# Designing a minibinder for an Anaerolineae tetratricopeptide repeat protein

The surface this binder covers is mostly helical, mixing nonpolar patches with charged side chains and ending in a loop at the target's C-terminus. The target is a tetratricopeptide repeat protein from Anaerolineae, possibly just one domain of it. A 65-residue minibinder meets it with an N-terminal loop and its first and third helices.

Target sequence: MPKSKHNRKDKRRNKGGPPARRRLPEGLQLRSFTISDEIDHSYQPGIPDELAEATIMLREGRVKEAKAAFERIIEREPCAREAYLNLAVVHVHLGDEATAETLMRQTLEKFPDYAMPRINLAKTYLHRRQIKEAKEMLLPLDESRKFTSIEFQGYAATWSDILKAEGDSAAAESWKRMLYDVMLKNPAMFR

Starting binder: MEIYLMNNDEEFAYKYIQILREYKGDIEKLLKEIKELIKKYPNVSDETLQFAADLLIQVLEEVSA

Predicted structure:
């Protein structure tokens, strides 16, 4: 449902941090985000279960097994964007930062509307203290887009860290409070 | 199932919120789990620990009401 229609024409690109509400020019801004885990794509039968299993392997530290599993998923379902993303994360766990970044960029190129590679690249840039590059990764993620719960979690946390690195502790705190409050109050969504 | 790259403070906060959500009134168990988590994350920022304290107070007020 559209909530705001009032600064419709002067929607100037606010590049100094998380976009304010479209009608609010500066300062700490109240945000209205759409968070939904509703699936709007389908894969071949069995692929979702294989993705879940491989992701569990990776979280358990079974990195080489997870790698092989994600590679097999990609062979059978070339559109399984989660497998490409998590294969890049596998290389982080293997200590292969160059391959991880290359794979993350390839995931973004293949799936331009997929938020997770942008979030992970932004965190990589932030770790290297490349604040401008981190912001450039996140800025195309318009506040009006649908975020999954995990996308919103990463998006908000990364924006908060960017703002803190820029010295805007008040805005950073506001983002982090909003995130932790929504996570605490929505256990079914933020498991 | 996506994985994003959490930093140390984010990992702490994520696990801390899980502990809070699982609290069912056993305060001794809650505090023990929190102590163990803090021991595993000795380098968590003071700012994040303050957020954690605020969340704990909020949860205890809601359950004990």
């Amino acid at each position: 449902m559209p909530k705001s229609k009032h600064n419709r024409k002067d929607k100037r690109r606010n590049k100094g941090g998380p976009p304010a509400r479209r009608r609010l020019p500066e300062g700490l801004q109240l945000r209205s985000f759409t968070i939904s885990d509703e699936i709007d794509h389908s894969y071949q039968p069995g692929i979702p279960d294989e993705l879940a299993e491989a992701t569990i392997m990776l979280r358990e530290g079974r990195v080489k097994e997870a790698k092989a599993a994600f590679e097999r998923i990609i062979e059978r379902e070339p559109c399984a964007r989660e497998a490409y993303l998590n294969l890049a994360v596998v290389h982080v766990h293997l200590g292969d930062e160059a391959t991880a970044e290359t794979l993350m960029r390839q995931t973004l190129e293949k799936f331009p509307d997929y938020a997770m590679p942008r979030i992970n690249l932004a965190k990589t840039y932030l770790h290297r203290r490349q604040i401008k590059e981190a912001k450039e990764m996140l800025l195309p993620l318009d506040e009006s887009r649908k975020f999954t719960s995990i996308e919103f979690q990463g998006y908000a946390a990364t924006w908060s860290d960017i703002l803190k690195a820029e010295g805007d502790s008040a805005a950073a705190e506001s983002w982090k409070r909003m995130l932790y409050d929504v996570m605490l109050k929505n256990p079914a969504m933020f498991r | 199932m996506e994985i994003y790259l959490m930093n140390n403070d984010e990992e702490f906060a994520y696990k801390y919120i899980q502990i809070l959500r699982e609290y069912k009134g056993d305060i001794e168990k809650l505090l023990k789990e929190i102590k163990e988590l803090i021991k595993k994350y000795p380098n968590v920022s003071d700012e994040t620990l303050q957020f954690a304290a605020d969340l704990l107070i909020q949860v205890l007020e809601e359950v004990s009401a």

All structures and binding effects here are computed, not measured. Each variant is built from the working design, the best so far, and compared with it. Replacements always refer to the binder.

## I17L/E47N

Q: What follows from I17L in helix 1 and E47N in helix 3?

A: The variant comes out behind in the prediction and is dropped. Leucine keeps isoleucine's contacts with target Y180, M183 and L184 and adds F190. Neutral asparagine loses the salt bridge to target K164, a plausible cost, though neither replacement is tested alone.

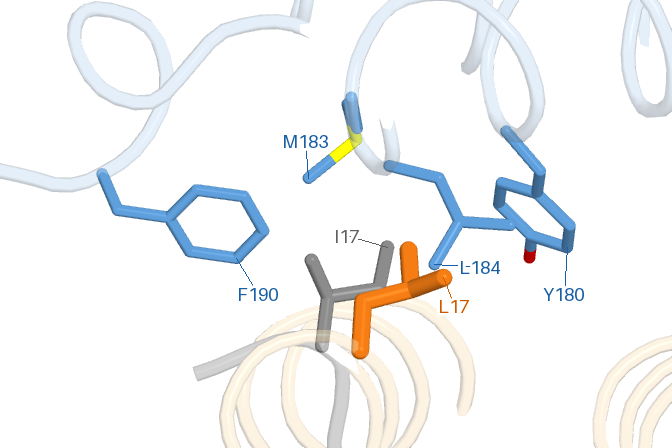
I17L beside target Y180, M183, L184 and F190, with the old side chain gray, the new one orange and target residues blue. The close-ups each come from a single predicted structure, whose polar contacts are dashed; the discussion ignores those that don't recur across predictions.

## F51I

Q: How does F51I in helix 3 fare?

A: It comes out far ahead in the prediction and becomes the working design. Phenylalanine lies against target E173, K176, R177 and Y180, and isoleucine retains the last three. A compact branched side chain may fit among these long residues better than a rigid ring, although the contacts alone do not explain so large a gain.

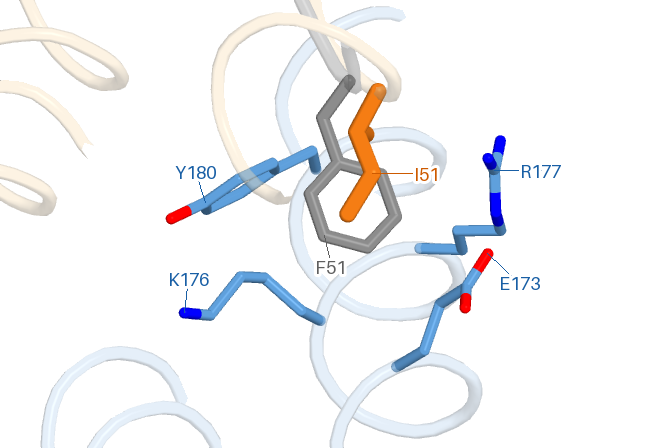
F51I with target E173, K176, R177 and Y180.

## L20I/E47R

Q: What happens with L20I in helix 1 and E47R in helix 3?

A: The prediction puts the pair far behind. Position 20 still touches target L184, but arginine gives up the salt bridge to target K164 and only grazes E173. Binder Q18 also loses its hydrogen bond to the target backbone. Reversing a charge beside a lysine is the likelier problem.

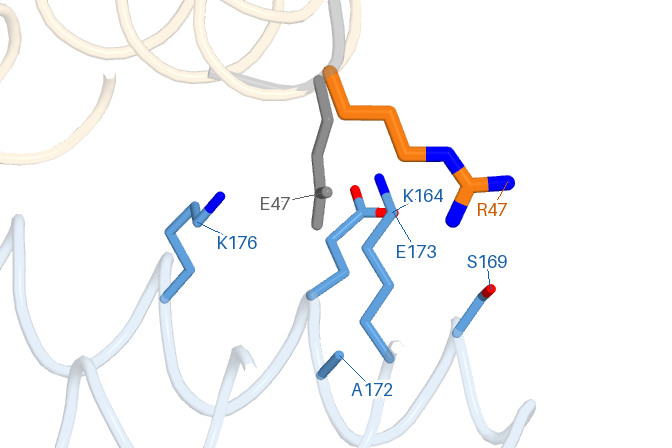
E47R with target K164, S169, A172, E173 and K176.

## I3G/A53G

Q: What do I3G in the N-terminal loop and A53G in helix 3 do?

A: They come out level in the prediction, so the working design stays. Glycine gives up isoleucine's packing against target T55, L58, N86 and V89 but preserves the backbone hydrogen bonds to N86 and N120. Position 53 has no steady target contact either way. The backbone may matter more than the side chain at position 3.

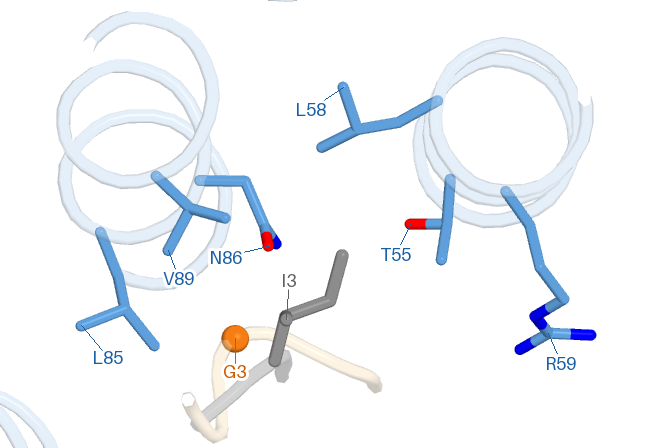
I3G with target T55, L58, R59, L85, N86 and V89.

## L20F/R21M

Q: How does helix 1 take L20F/R21M?

A: This variant comes out behind in the prediction. Phenylalanine touches target L184 as leucine does. Methionine rests against target P187 and F190 but loses arginine's contact with L184 and its hydrogen bond to the F190 backbone. Losing that donor may contribute, as may the added bulk at position 20.

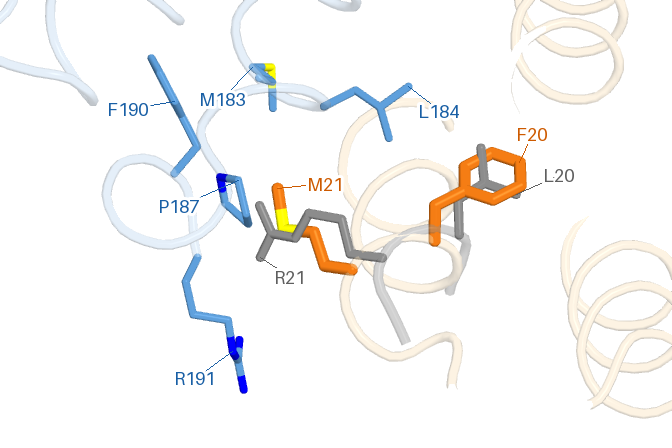
R21M and L20F with target M183, L184, P187, F190 and R191.

## E10D/Q50G

Q: Where do E10D in helix 1 and Q50G in helix 3 leave the design?

A: It comes out ahead in the prediction, and both replacements are carried forward. The shorter aspartate keeps the salt bridge to target K123, stays near the like-charged D161 and no longer touches A157. Glycine removes a faint contact with target R177, while binder I51 now reaches target E173. Trimming may let the helices settle better, but neither replacement can take the credit alone.

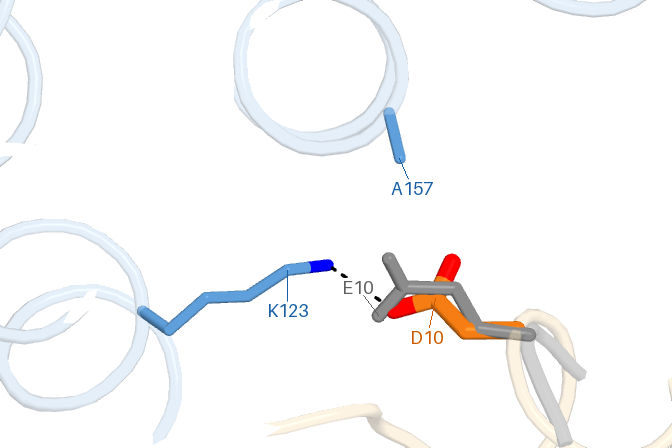
E10D with target K123 and A157.

## D54V/L55Y

Q: What comes of D54V/L55Y in helix 3?

A: In the prediction, the pair comes out behind. Tyrosine keeps leucine's contact with target Y180 and adds packing and hydrogen bonds with D181 and R177, the latter bond through its backbone. Valine, however, cannot sustain the salt bridge to target R177. The new contacts may not make up for that loss.

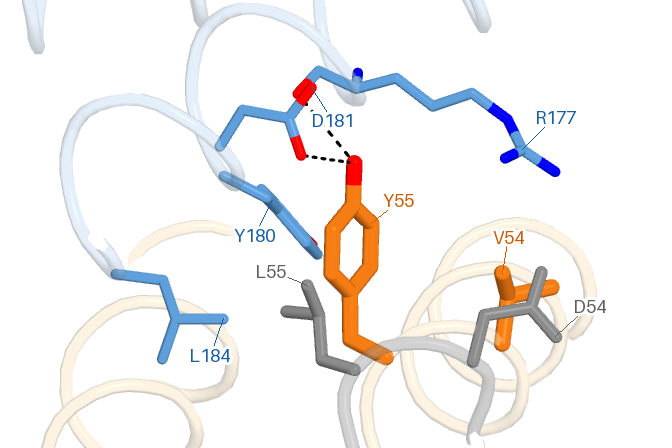
L55Y and D54V with target R177, Y180, D181 and L184.

## E2Y

Q: How does E2Y in the N-terminal loop compare?

A: It comes out behind in the prediction. Glutamate nestles among target E82, L85, Y114, M116 and I150 and hydrogen-bonds to Y114. Tyrosine leaves that site and merely brushes target T55 and R59, while binder I3 and L5 each lose a contact. Glutamate appears to anchor the loop despite the nearby negative charges of target E82 and E151.

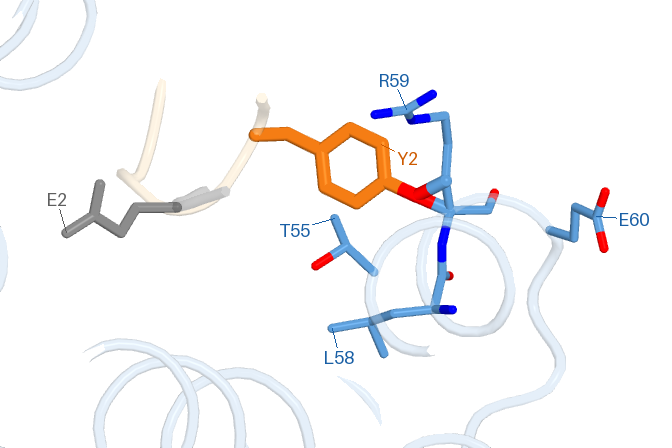
E2Y with target T55, L58, R59 and E60, the old binder overlaid on the new pose.

## I38E

Q: What is the effect of I38E in helix 2?

A: The variant comes out even in the prediction and is not kept. Neither side chain makes steady contact with the target, which probably explains the tolerance. Binder E47 loses its contacts with target E173 at no evident cost.

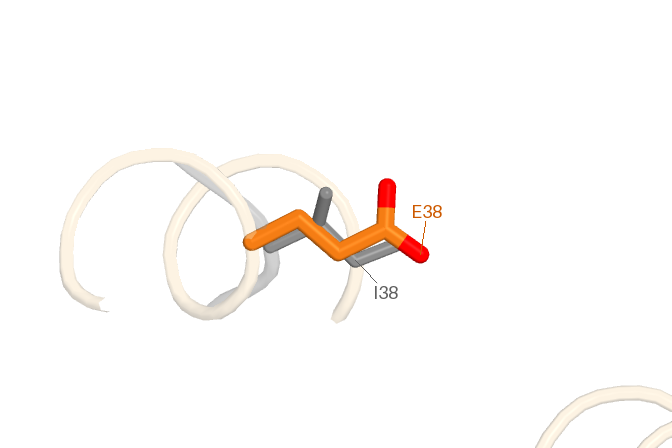
I38E, with no target residue close enough to be drawn.

## A13L/R21K

Q: What about A13L/R21K in helix 1?

A: The prediction places it behind. Leucine adds target K176 to alanine's contact with Y180, while binder D9 and T48 lose their polar links to K176. Lysine keeps arginine's contact with target P187 and its bond to the F190 backbone but, like methionine, misses L184. Crowding around K176 or the lost L184 contact could be responsible.

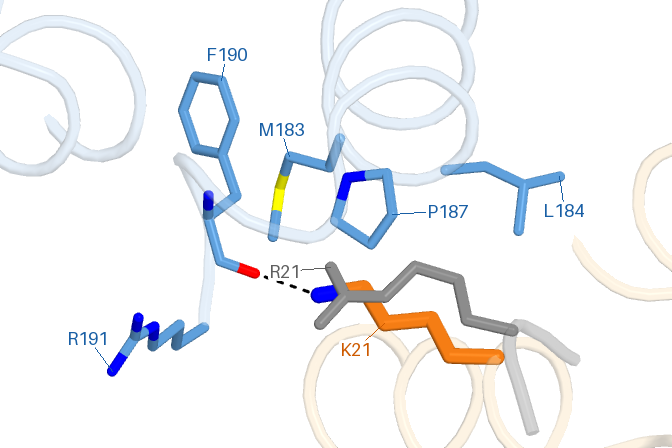
R21K with target M183, L184, P187, F190 and R191.

## I38E/A52L

Q: What happens when I38E is paired with A52L in helix 3?

A: The two come out level in the prediction and are set aside. Position 38 remains off the interface. Leucine reaches target Y180, which alanine does not, so an extra nonpolar contact need not bring a predicted gain.

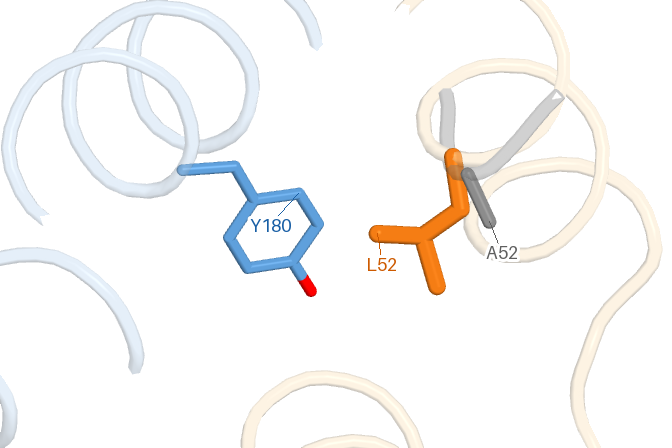
A52L with target Y180.

## Y14Q/I51R

Q: How do Y14Q in helix 1 and I51R in helix 3 perform?

A: They come out behind in the prediction. Glutamine touches target M183 but loses tyrosine's packing and hydrogen bond with R191. Arginine keeps isoleucine's neighbors and forms a salt bridge with target E173, yet brings positive charge close to K176. Either that repulsion or the loss at R191 could outweigh the new bridge.

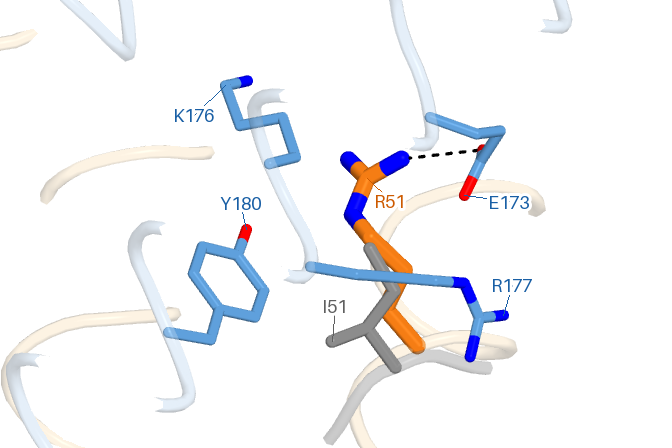
I51R with target E173, K176, R177 and Y180.

## D10N/Q18E

Q: What results from D10N/Q18E in helix 1?

A: This pair comes out behind in the prediction. Asparagine removes the like-charge pairing with target D161 but also the salt bridge to K123. Glutamate lacks glutamine's amide donor and loses the hydrogen bond to the backbone of target R191. Either missing link may account for the decline.

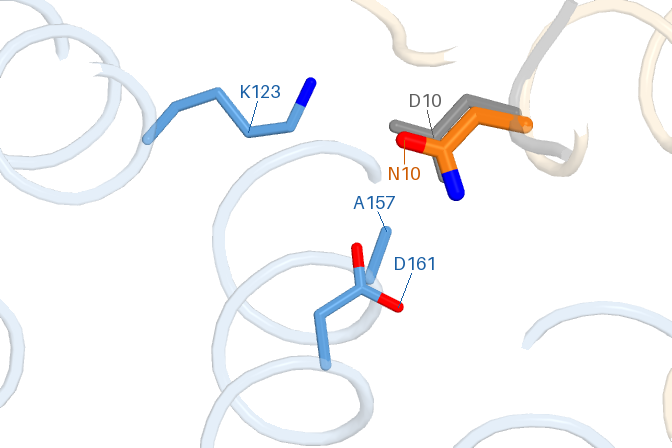
D10N with target K123, A157 and D161.

## T48V

Q: How does T48V in helix 3 fare?

A: It comes out level in the prediction, and threonine stays. The similarly shaped valine trades a hydrogen bond to target K176 for nonpolar contact, and binder D9 loses its salt bridge to that lysine. These polar links seem dispensable.

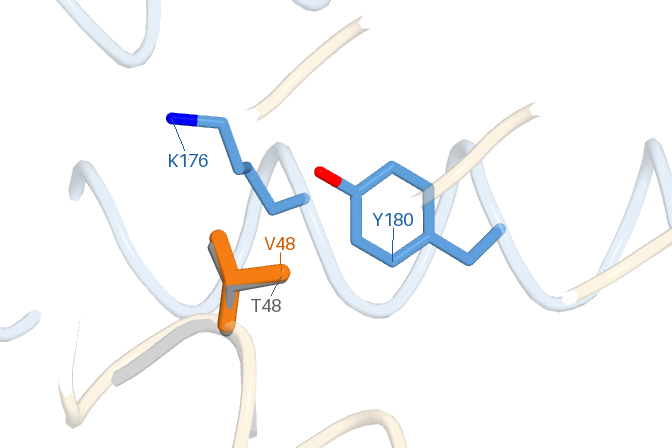
T48V with target K176 and Y180.

## Y4F

Q: What does Y4F do in the N-terminal loop?

A: The prediction has it even, so it is not adopted. Phenylalanine loses the hydrogen bond to target K123 but still sits against I119, K123, I150 and G154. The hydroxyl apparently adds little to the ring's contribution.

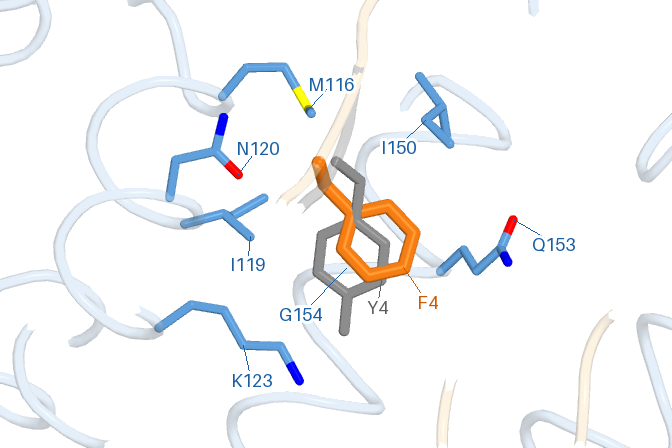
Y4F with target M116, I119, N120, K123, I150, Q153 and G154.

## E2K/I17L

Q: What follows from E2K in the loop and I17L in helix 1?

A: The variant comes out far behind in the prediction. Although the acidic neighbors might seem to suit lysine, it abandons glutamate's site for target R59. Binder I3 loses contact with target T55 and L58 and its backbone bond to N86. Leucine keeps position 17's contacts, so the disturbed loop is the likelier cause, echoing E2Y.

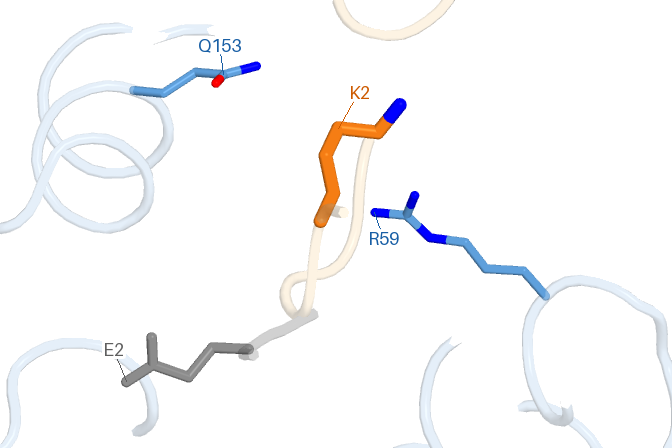
E2K with target R59 and Q153, the old binder overlaid on the new pose.

## L20A

Q: How does L20A in helix 1 compare?

A: It comes out level in the prediction and is not kept. Alanine only grazes target L184, so leucine's packing there seems to contribute little.

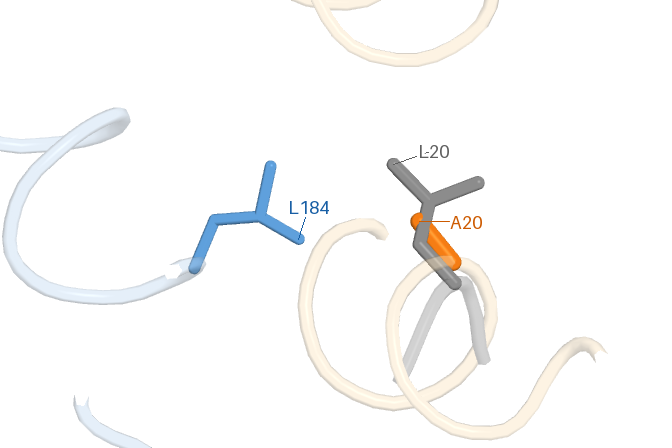
L20A with target L184.

## The final design

The best design carries E10D/Q50G/F51I. It comes out far ahead of the start in the prediction, with a confidently modelled interface.

Final binder: MEIYLMNNDDEFAYKYIQILREYKGDIEKLLKEIKELIKKYPNVSDETLGIAADLLIQVLEEVSA

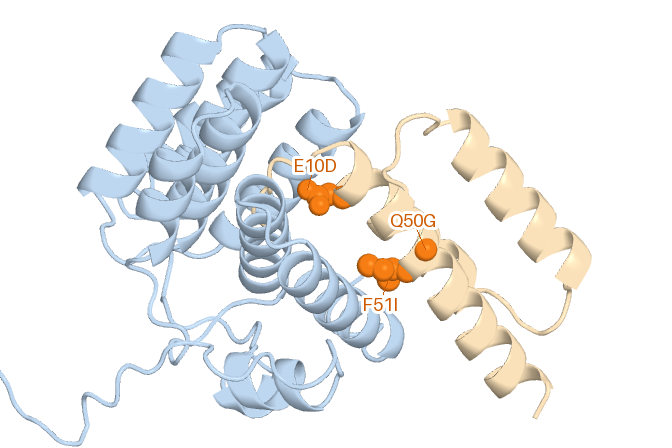
The whole final complex, with the target pale blue, the binder pale orange and side chains that differ from the start as orange spheres.

## What this target wants

In the binder's loop, the predictions favor glutamate at position 2 beside target Y114 and accept either tyrosine or phenylalanine at 4. Backbone hydrogen bonds from positions 3 and 5 hold target N86 and N120.

On the helices, the clearest preference is isoleucine over phenylalanine at binder position 51, against target K176, R177 and Y180. Nonpolar binder residues 13, 17, 55 and 59 cover the patch around target Y180 and L184. Evidence from paired replacements favors acids at binder positions 10, 47 and 54, facing target K123, K164 and R177, with D10 accompanied by G50. It also favors keeping binder Y14, Q18 and R21, which hydrogen-bond to the target's C-terminal backbone.

Binder positions 20, 38 and 48 each tolerate a change. The predictions discourage tyrosine or lysine at position 2, removing the three helical acids, and adding contacts at the expense of those salt bridges.